# Side-chain recognition between a minibinder and an IstB-like protein

The target is an IstB-like ATP-binding domain-containing protein from Streptosporangiales.

Target sequence: MITPLDDWQDQRRLRRLAEFQARRPLLLRHKGPLRDEIAEWGSRLFDGTARTMVLVGGTGTTKTWSLWEVLERAVAAGYADTIVFATAADWQEAVGPPVDRQALRVMRRAGVLVLDDFGSTRINEWAVDCLSPVVDERWSWGRPTGITSNLEDFDEALGERAERITSRLGHEATVVVLDGADRRAAG

Starting binder sequence: SLEVDDEGLEDLAKFVVEFHEMYEQEVRDAIESGASGEEVAEIRRRFARDFARLEKYVRRDVAIAARRQ

The predicted pose of the binder on its target:
């Protein structure tokens, strides 16, 4: 028998899903397979054991697509906490100057934070100083963070400066290396 | 800009009231229809299980809302 509580929960889940789907960029809405390691991270959102996941390598939009896909599946399955997707432009704008303290608060406290295209631009000392408290709070409270980065840019942009950020994010992190599957037969 | 999906605590509060009213009506209807004590007890047990689940959702939603402040 379907109870009123079960019906109410289904309606809330469907509403959250529709809202999440409306936020998903049009070009990233295609269907496709999801790597097992990424799907496993998504399942860990429900028992509170998901930590940082870093997607590196690959070409095109595969990394960003994978984070949208795993999180949409989580919302469809009932994930109810907040999900914040911060593009490179978003987190660069948040660090300023001037610093957007509300945006940084949102990033610290989101249920899931995605830092998309992290390391595609040079990360200077100011950005590290602004993002370090975000990373520290998320690490301290076990809040899952998804990161996409181009491996080449990641190595160049993150040097010794980024070690202050990655020591927290990297503790018990899941690193997924995507091959160049999106080469569009460029061979 | 950062986007955050949210559900209001007012919708939750309205549902808690409606849930309790539905339970009271179900008990009244069963009694008026001549339900046995065991039939009423089964209604009470179902309500208790659902109420415990609802309480978890309430705590979760309140915690999410408090974190955003």
């Amino acid at each position: 028998m379907i109870t009123p509580l079960d019906d109410w929960q289904d309606q809330r889940r469907l509403r959250r899903l529709a809202e999440f789907q409306a936020r998903r960029p049009l070009l990233l809405r295609h269907k496709g397979p999801l790597r097992d390691e990424i799907a496993e991270w998504g399942s860990r959102l429900f028992d509170g054991t998901a930590r940082t996941m870093v997607l590196v390598g690959g070409t095109g939009t595969t990394k960003t697509w994978s984070l949208w896909e795993v999180l949409e599946r989580a919302v469809a399955a009932g994930y109810a906490d907040t999900i914040v997707f911060a593009t490179a432009a978003d987190w660069q704008e948040a660090v300023g100057p001037p610093v957007d303290r509300q945006a940084l608060r949102v990033m610290r406290r989101a249920g899931v934070l995605v830092l998309d295209d992290f390391g595609s631009t040079r990360i200077n000392e100011w950005a590290v100083d602004c993002l370090s408290p975000v990373v520290d709070e998320r690490w301290s409270w076990g809040r899952p963070t998804g990161i996409t980065s181009n491996l080449e840019d990641f190595d160049e942009a993150l040097g010794e400066r980024a070690e202050r950020i990655t020591s927290r994010l990297g503790h018990e992190a899941t690193v997924v290396v995507l091959d160049g599957a999106d080469r569009r037969a460029a061979g | 800009s950062l986007e955050v999906d949210d559900e209001g605590l007012e919708d939750l509060a309205k549902f808690v009231v409606e849930f309790h009213e539905m339970y009271e009506q179900e008990v009244r209807d069963a009694i008026e229809s001549g339900a046995s004590g065991e039939e009423v007890a089964e209604i009470r047990r179902r309500f208790a299980r659902d109420f415990a689940r609802l309480e978890k959702y309430v705590r979760r939603d309140v915690a999410i809302a408090a974190r955003r402040q």

All structures here are computed models, and every effect on binding is a prediction rather than a measurement.

## The helices near the target's N-terminus

Round 1 makes the substitution F19V in the first helix of the starting binder, which serves as the initial working design. F19 only grazes target L5. In the F19V variant, predicted recognition of the target is poorer than in the working design. The variant has no reliably modelled binding position, so its contacts are unknown. Valine is smaller than phenylalanine and less suited to a helix, and it may give this face of the binder less support.

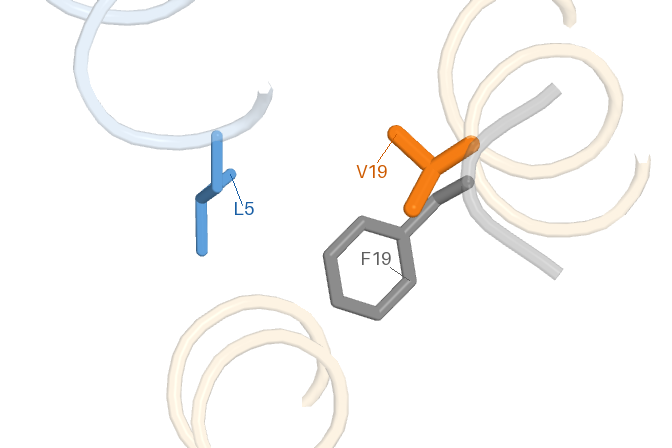
Binder substitution F19V is shown beside target L5, with the old side chain in gray, the new one in orange and the target in blue. The close-ups each come from a single predicted structure, whose polar contacts are dashed; the description keeps to bonds found in a majority of the models.

Round 2 tries R46H in the binder's second helix, where the arginine has no lasting contact with the target. The predicted outcome is a looser binder than the working design. The modelled complex is again uncertain, and the contacts do not explain the loss.

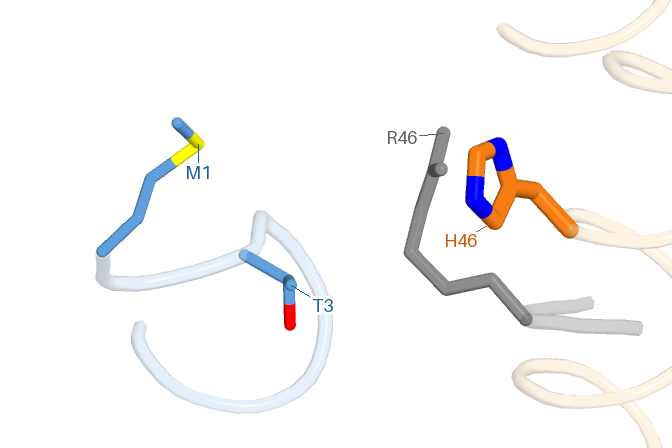
Binder substitution R46H is shown with target M1 and T3.

Round 3 combines F15Y+R46S. Binder F15, in the first helix, rests against target L5 and W8, while binder R46 has no regular partner. The pair is expected to make the binder looser than the working design. No dependable arrangement of the two chains emerges. A tyrosine hydroxyl could be costly to bury against leucine and tryptophan, but either substitution may be responsible.

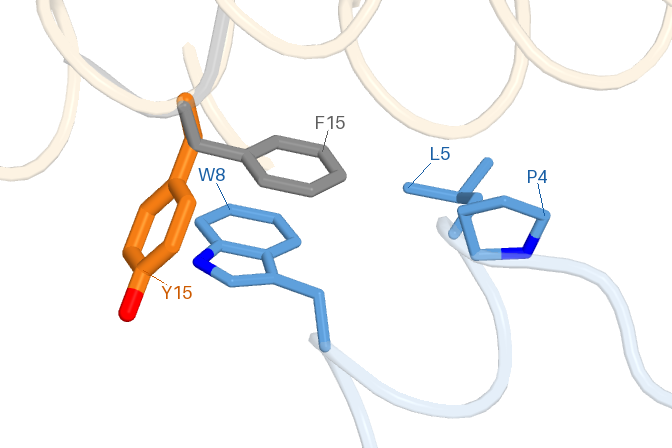
Binder substitution F15Y is laid onto the earlier design's pose, beside target P4, L5 and W8.

Round 4 makes F15L alone, replacing the same ring that lies on target L5 and W8. In this variant, computed recognition is poorer than in the working design, which remains the starting sequence. The variant cannot be placed on the target with confidence. Since leucine is also nonpolar, the result suggests that this patch needs the size or flat shape of phenylalanine as well as its hydrophobicity.

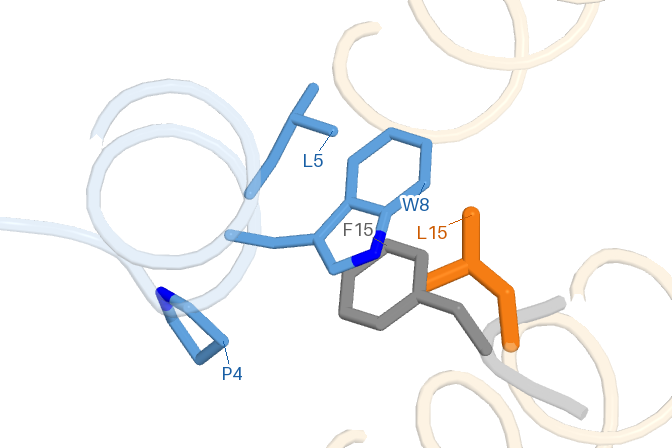
Binder substitution F15L is laid onto the earlier design's pose, beside target P4, L5 and W8.

## The binder's N-terminal loop

Round 5 introduces V4H in the loop that precedes the binder's first helix. The valine makes no persistent target contact. The predicted outcome is a binder about on par with the working design, and the substitution is not kept. Histidine finds no partner either, which probably explains why the added polarity matters so little.

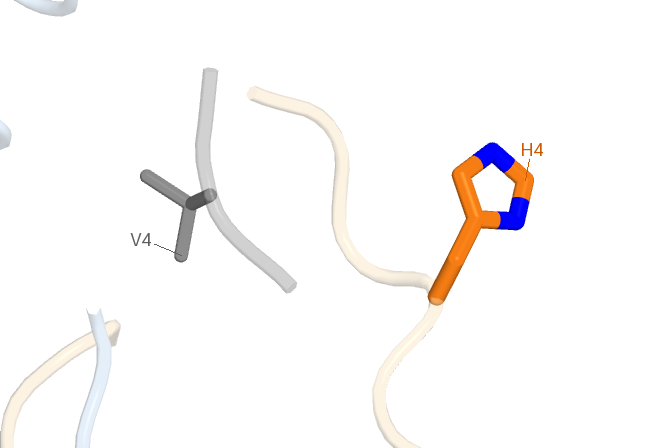
Binder substitution V4H is shown with the old binder laid onto the new pose and no target residue near enough to draw.

Round 6 makes L2V, shortening a binder side chain that touches target V106. L2V is expected to leave the binder neither tighter nor looser than the working design, so leucine stays. The valine loses that contact, while the backbone of binder G8 gains a hydrogen bond to target R12 and binder F15 reaches target P4. These gains may offset the loss.

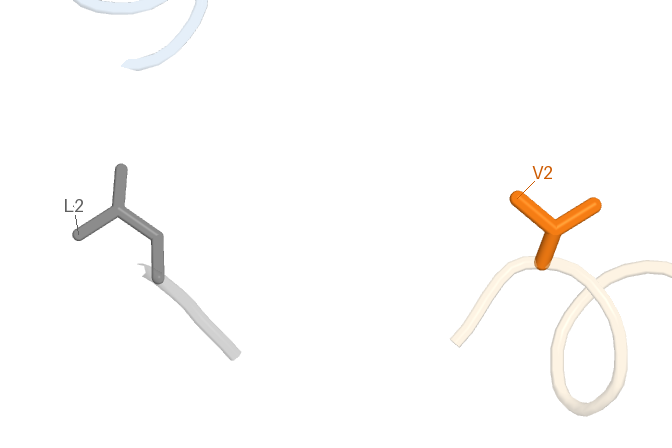
Binder substitution L2V is shown with the old binder laid onto the new pose and no target residue within drawing range.

## Acidic side chains on the two helices

Round 7 makes D50E in the binder's second helix, where the aspartate lies against target L5. In the D50E variant, predicted recognition is improved, and it becomes the working design. The glutamate forms a hydrogen bond with target T3. Elsewhere, binder D11 gains a salt bridge to target R15, and binder L54 loses contact with target W8. The extra methylene plausibly lets the carboxylate exchange a nonpolar neighbour for a hydrogen-bonding partner.

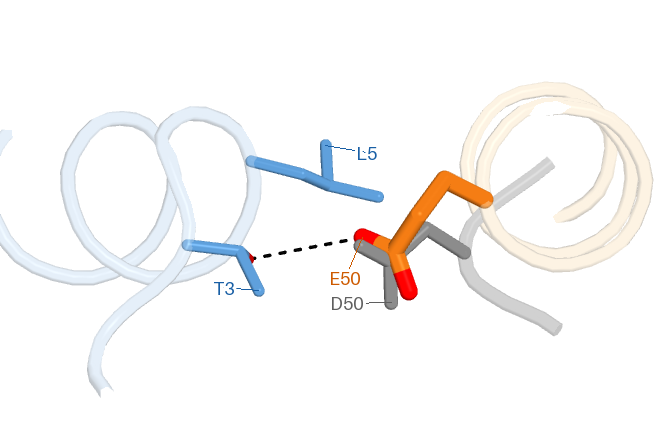
Binder substitution D50E is shown with target T3 and L5.

Round 8 applies the same lengthening in the first helix with D11E, at the aspartate now paired with target R15. The computed outcome is a looser binder than the working design, and aspartate is retained. Glutamate preserves the salt bridge, but binder L2 comes away from target V84 and V106, and binder E3 no longer packs against target R23. Accommodating the longer side chain may shift the binder enough to disturb its loop.

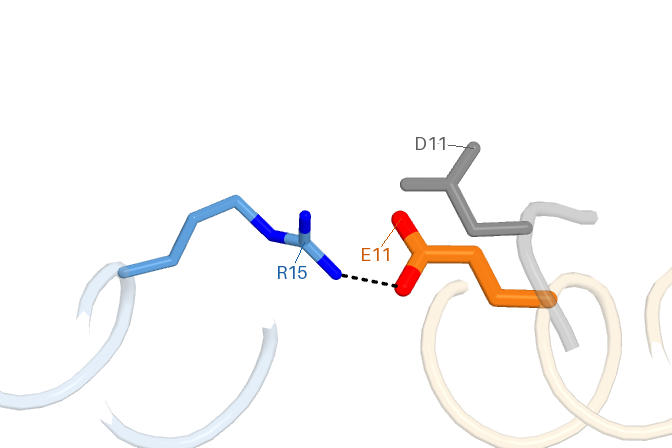
Binder substitution D11E is shown with target R15.

## The loop and helix tip around target T82

Round 9 combines D5F+R68L, near opposite ends of the binder. D5 forms a salt bridge with target R23 but also sits close to the like charge of target E19. Binder R68 only brushes target T82 and R105. The pair is predicted to make the binder tighter, and both substitutions enter the working design.

The new F5 packs against target T82, and the new L68 against target T82 and R109. Binder F19 and E50 gain packing with target P4 and T3, respectively, while binder R60 draws away from target R16 and A80. Both substitutions replace a charge that had a like-charged neighbour with a nonpolar surface. That may account for the gain, although their shares cannot be separated.

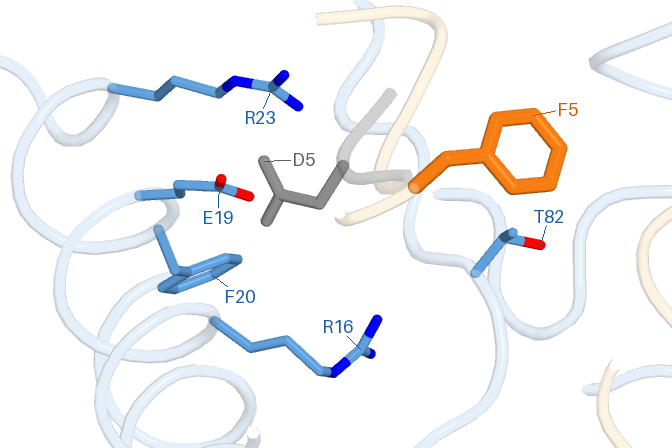
Binder substitution D5F is shown among target R16, E19, F20, R23 and T82.

Round 10 tries F5Y+M22Q. Binder F5 touches target T82, and binder M22, in the first helix, touches target P4. In this variant, predicted recognition is about equal to that of the working design, which is unchanged. The tyrosine lies against target R16 and E19, and the glutamine still meets target P4. Binder V4 gains target V106, while binder R60 returns to the vicinity of the like-charged target R16. Both new side chains find packing, which may be why their polar groups are tolerated together.

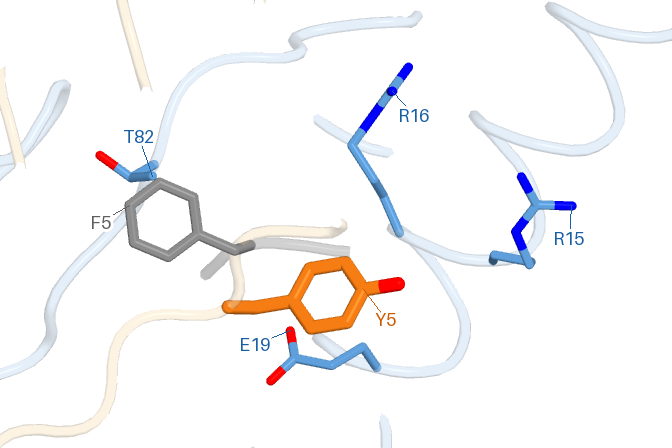
Binder substitution F5Y is shown with target R15, R16, E19 and T82.

Round 11 makes D11L+R67W. Binder D11 pairs with target R15. Binder R67, near the end of the second helix, forms a salt bridge with target D81, packs against target R109 and hydrogen-bonds to its backbone, although the positive target R143 is nearby. The predicted outcome is a far looser binder than the working design, and the pair is dropped. The model yields no trustworthy complex. Tryptophan cannot reproduce arginine's combination of charge and hydrogen bonding, a plausible cause, but D11L may also contribute.

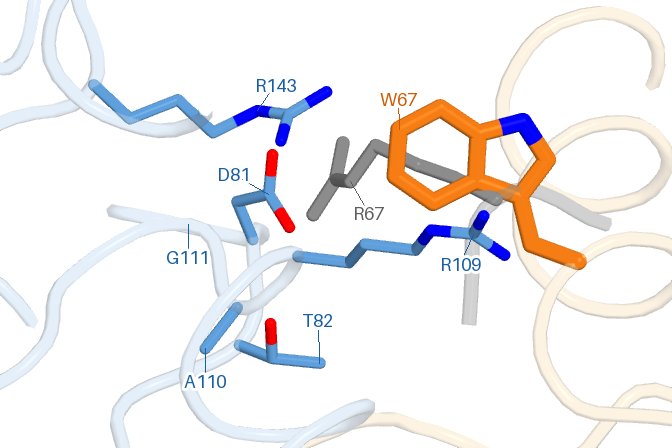
Binder substitution R67W is laid onto the earlier design's pose, near target D81, T82, R109 and R143.

## The target surface from T3 to W8

Round 12 combines E50N+R60F in the second helix. Binder E50 packs against and hydrogen-bonds to target T3, while binder R60 sits near the like charge of target R12. The pair is expected to make the binder much looser than the working design and is not kept. With no reliable placement, the cause is uncertain. Asparagine may be too short to reach target T3, or phenylalanine may suit its charged surroundings poorly.

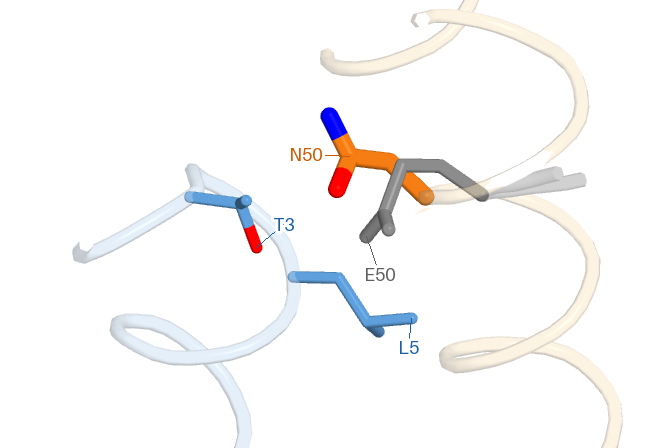
Binder substitution E50N is laid onto the earlier design's pose, beside target T3 and L5.

Round 13 makes R46Y+E50Q. Binder R46 now grazes target M1, and binder E50 holds its hydrogen bond to target T3. In this variant, modelled recognition roughly matches that of the working design, which stays as it is. The tyrosine lightly touches target T3 and P4, the glutamine skims target T3 and L5, and binder F5 gains packing against target R23. Length may matter more than charge at binder position 50, though the tyrosine could be masking a loss.

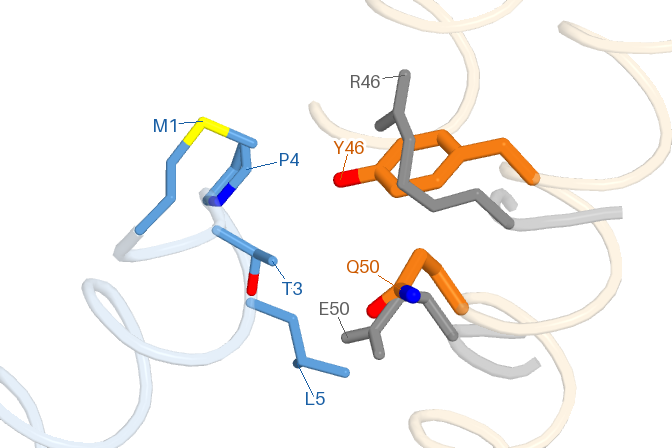
Binder substitutions R46Y+E50Q are shown with target M1, T3, P4 and L5.

Round 14 tries F15M, returning to the binder ring that covers target L5 and W8. The predicted outcome is a looser binder than the working design, so phenylalanine stays. Methionine keeps the contact with target W8 but loses L5, and a new contact between binder V4 and target V106 does not appear to compensate. As with leucine, a nonpolar chain seems unable to stand in for the broad ring.

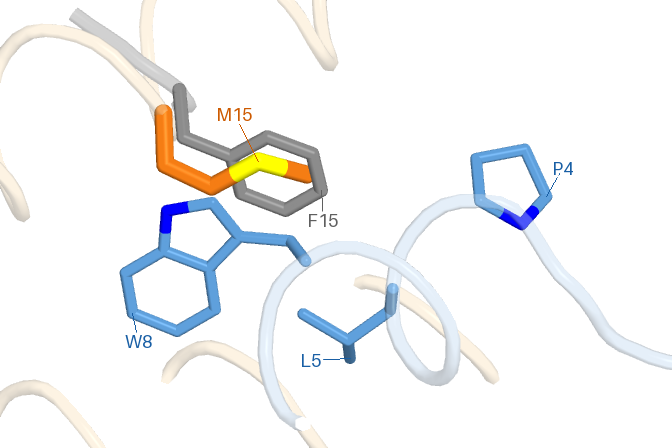
Binder substitution F15M is shown with target P4, L5 and W8.

## The region around target R15, R23 and F85

Round 15 makes D11P, removing the binder's aspartate that pairs with target R15. D11P is predicted to make the binder tighter, and it joins the working design. Proline itself makes only glancing contact with target W8 and R15. The gains appear in the loop, where binder E3 forms a backbone-to-backbone hydrogen bond with target F85 and binder F5 packs against target R23 and W68. Proline restricts the backbone and is often tolerated near the start of a helix. Here it may orient the preceding loop in a way that outweighs the lost salt bridge.

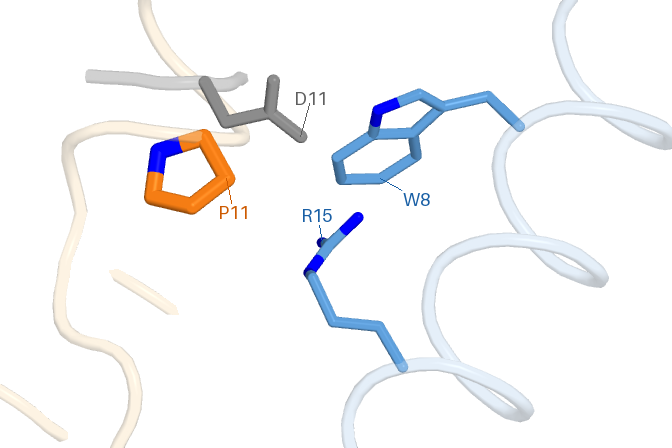
Binder substitution D11P is shown with target W8 and R15.

Round 16 tries E3M. Binder E3 lies along target R23 and forms a salt bridge with it, besides bonding to the backbone of target F85. In the E3M variant, predicted recognition is about equal to that of the working design, and methionine is not adopted. It keeps the backbone bond and packs against target R23, W68 and F85. Binder F5 leaves those same residues for target R16, E19 and V75. One side chain appears to take over the other's surface, and any added packing may only repay the missing salt bridge.

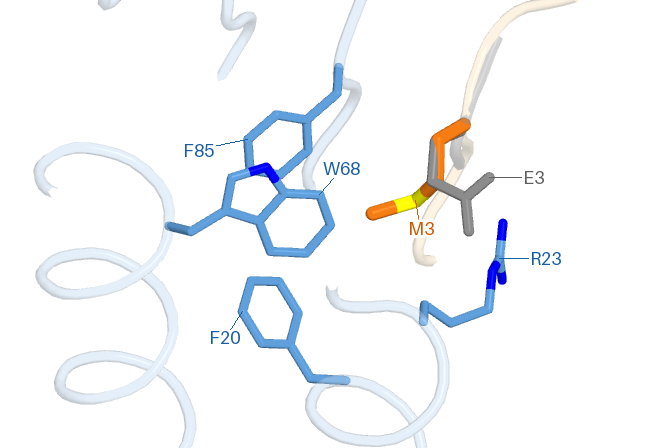
Binder substitution E3M is shown with target F20, R23, W68 and F85.

Round 17 combines E3D+Y57V. Binder E3 engages target R23 and F85 as before, and binder Y57, in the second helix, rests on target L5 and Q9. The computed outcome is a tighter binder, and the pair is carried into the working design.

The aspartate keeps the salt bridge to target R23 but gives up the backbone bond, and the valine only brushes target W8, Q9 and R12. The loop also rearranges. Binder L2 gains target D90, binder V4 trades a backbone hydrogen bond to target R23 for packing against target V106, and binder F5 moves from target W68 and F85 to R16. Both substituted positions lose contacts, so the benefit may come from the reseated loop, and neither substitution can be credited alone.

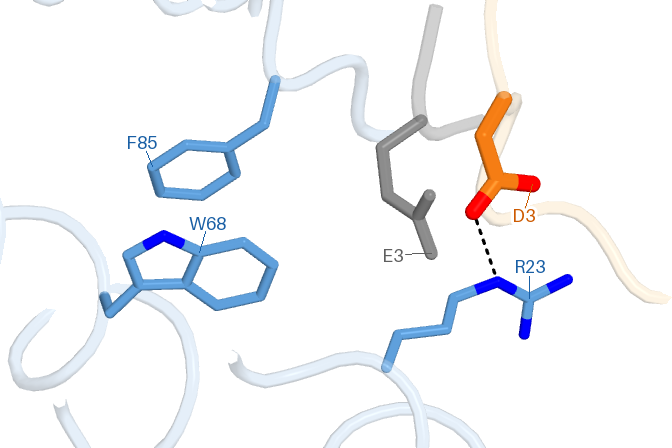
Binder substitution E3D is shown with target R23, W68 and F85.

Round 18 makes D3Q, neutralizing the binder residue paired with target R23. D3Q is expected to leave the binder neither tighter nor looser than the working design, so aspartate remains. Glutamine hydrogen-bonds to target R23, packs against target F85 and restores the backbone bond there. The backbones of binder S1 and V4 bond to target D90 and R23, respectively, and binder F5 regains target W68, but the loop packing gained in round 17 is lost. The loop seems to have alternative arrangements of similar worth.

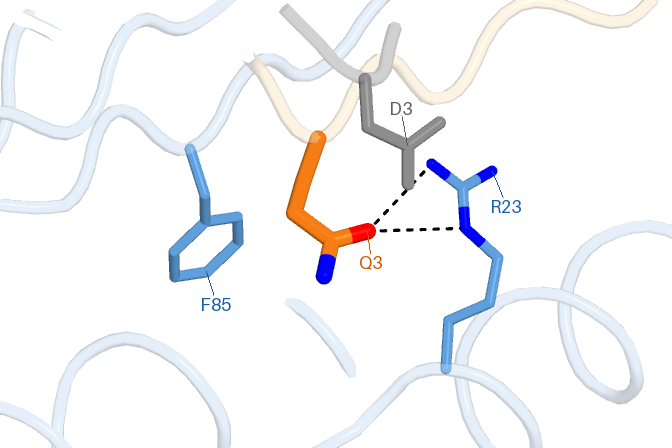
Binder substitution D3Q is shown with target R23 and F85.

## The whole interface

The best design of the series is the round 17 variant, which differs from the start by E3D+D5F+D11P+D50E+Y57V+R68L. Its predicted binding is far better than that of the starting binder, and its interface is modelled with confidence.

Final binder sequence: SLDVFDEGLEPLAKFVVEFHEMYEQEVRDAIESGASGEEVAEIRRRFAREFARLEKVVRRDVAIAARLQ

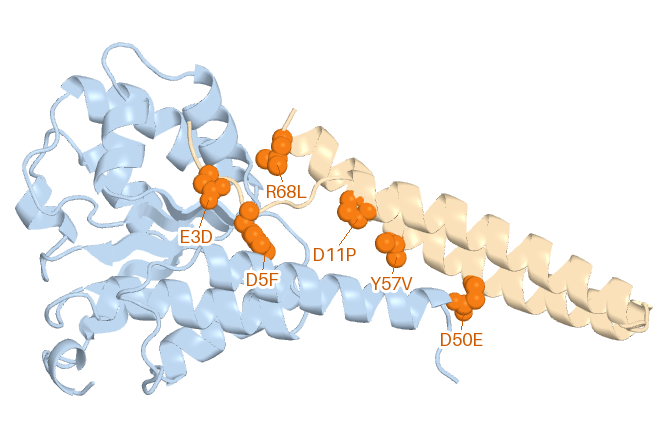
The final complex is shown with the target in pale blue, the binder in pale orange and the side chains that differ from the start as orange spheres.

The predictions favor a binder that covers target P4, L5 and W8 with nonpolar side chains. Binder F15 spans this patch, supported by L12, M22 and L54, and phenylalanine fares best of the residues tried at position 15. At the edge of the patch, a long polar side chain is favored at binder position 50, where glutamate reaches target T3. Binder R53 lies alongside it and pairs with target D6.

A further packing surface receives the binder's loop. Binder L2 and V4 lie on target V84 and V106, and the ring of binder F5 sits among target R16, E19, F20, R23 and V75 while its backbone bonds to target I83. Proline is favored at binder position 11, whereas position 3 accepts acidic, amide and nonpolar side chains. Binder F5 and L68 are favored as a pair, as are D3 and V57. Complementary charges complete the modelled interface, with binder D3 facing target R23, binder E7 facing target R12 and R15, binder D61 facing target R12, and binder R67 facing target D81.

The predictions argue against replacing binder F15, and against F19V, R46H and D11E. They are least favorable to D11L+R67W and E50N+R60F, each of which removes charged side chains from the binder's helices and puts an aromatic ring in place of an arginine near charged target residues.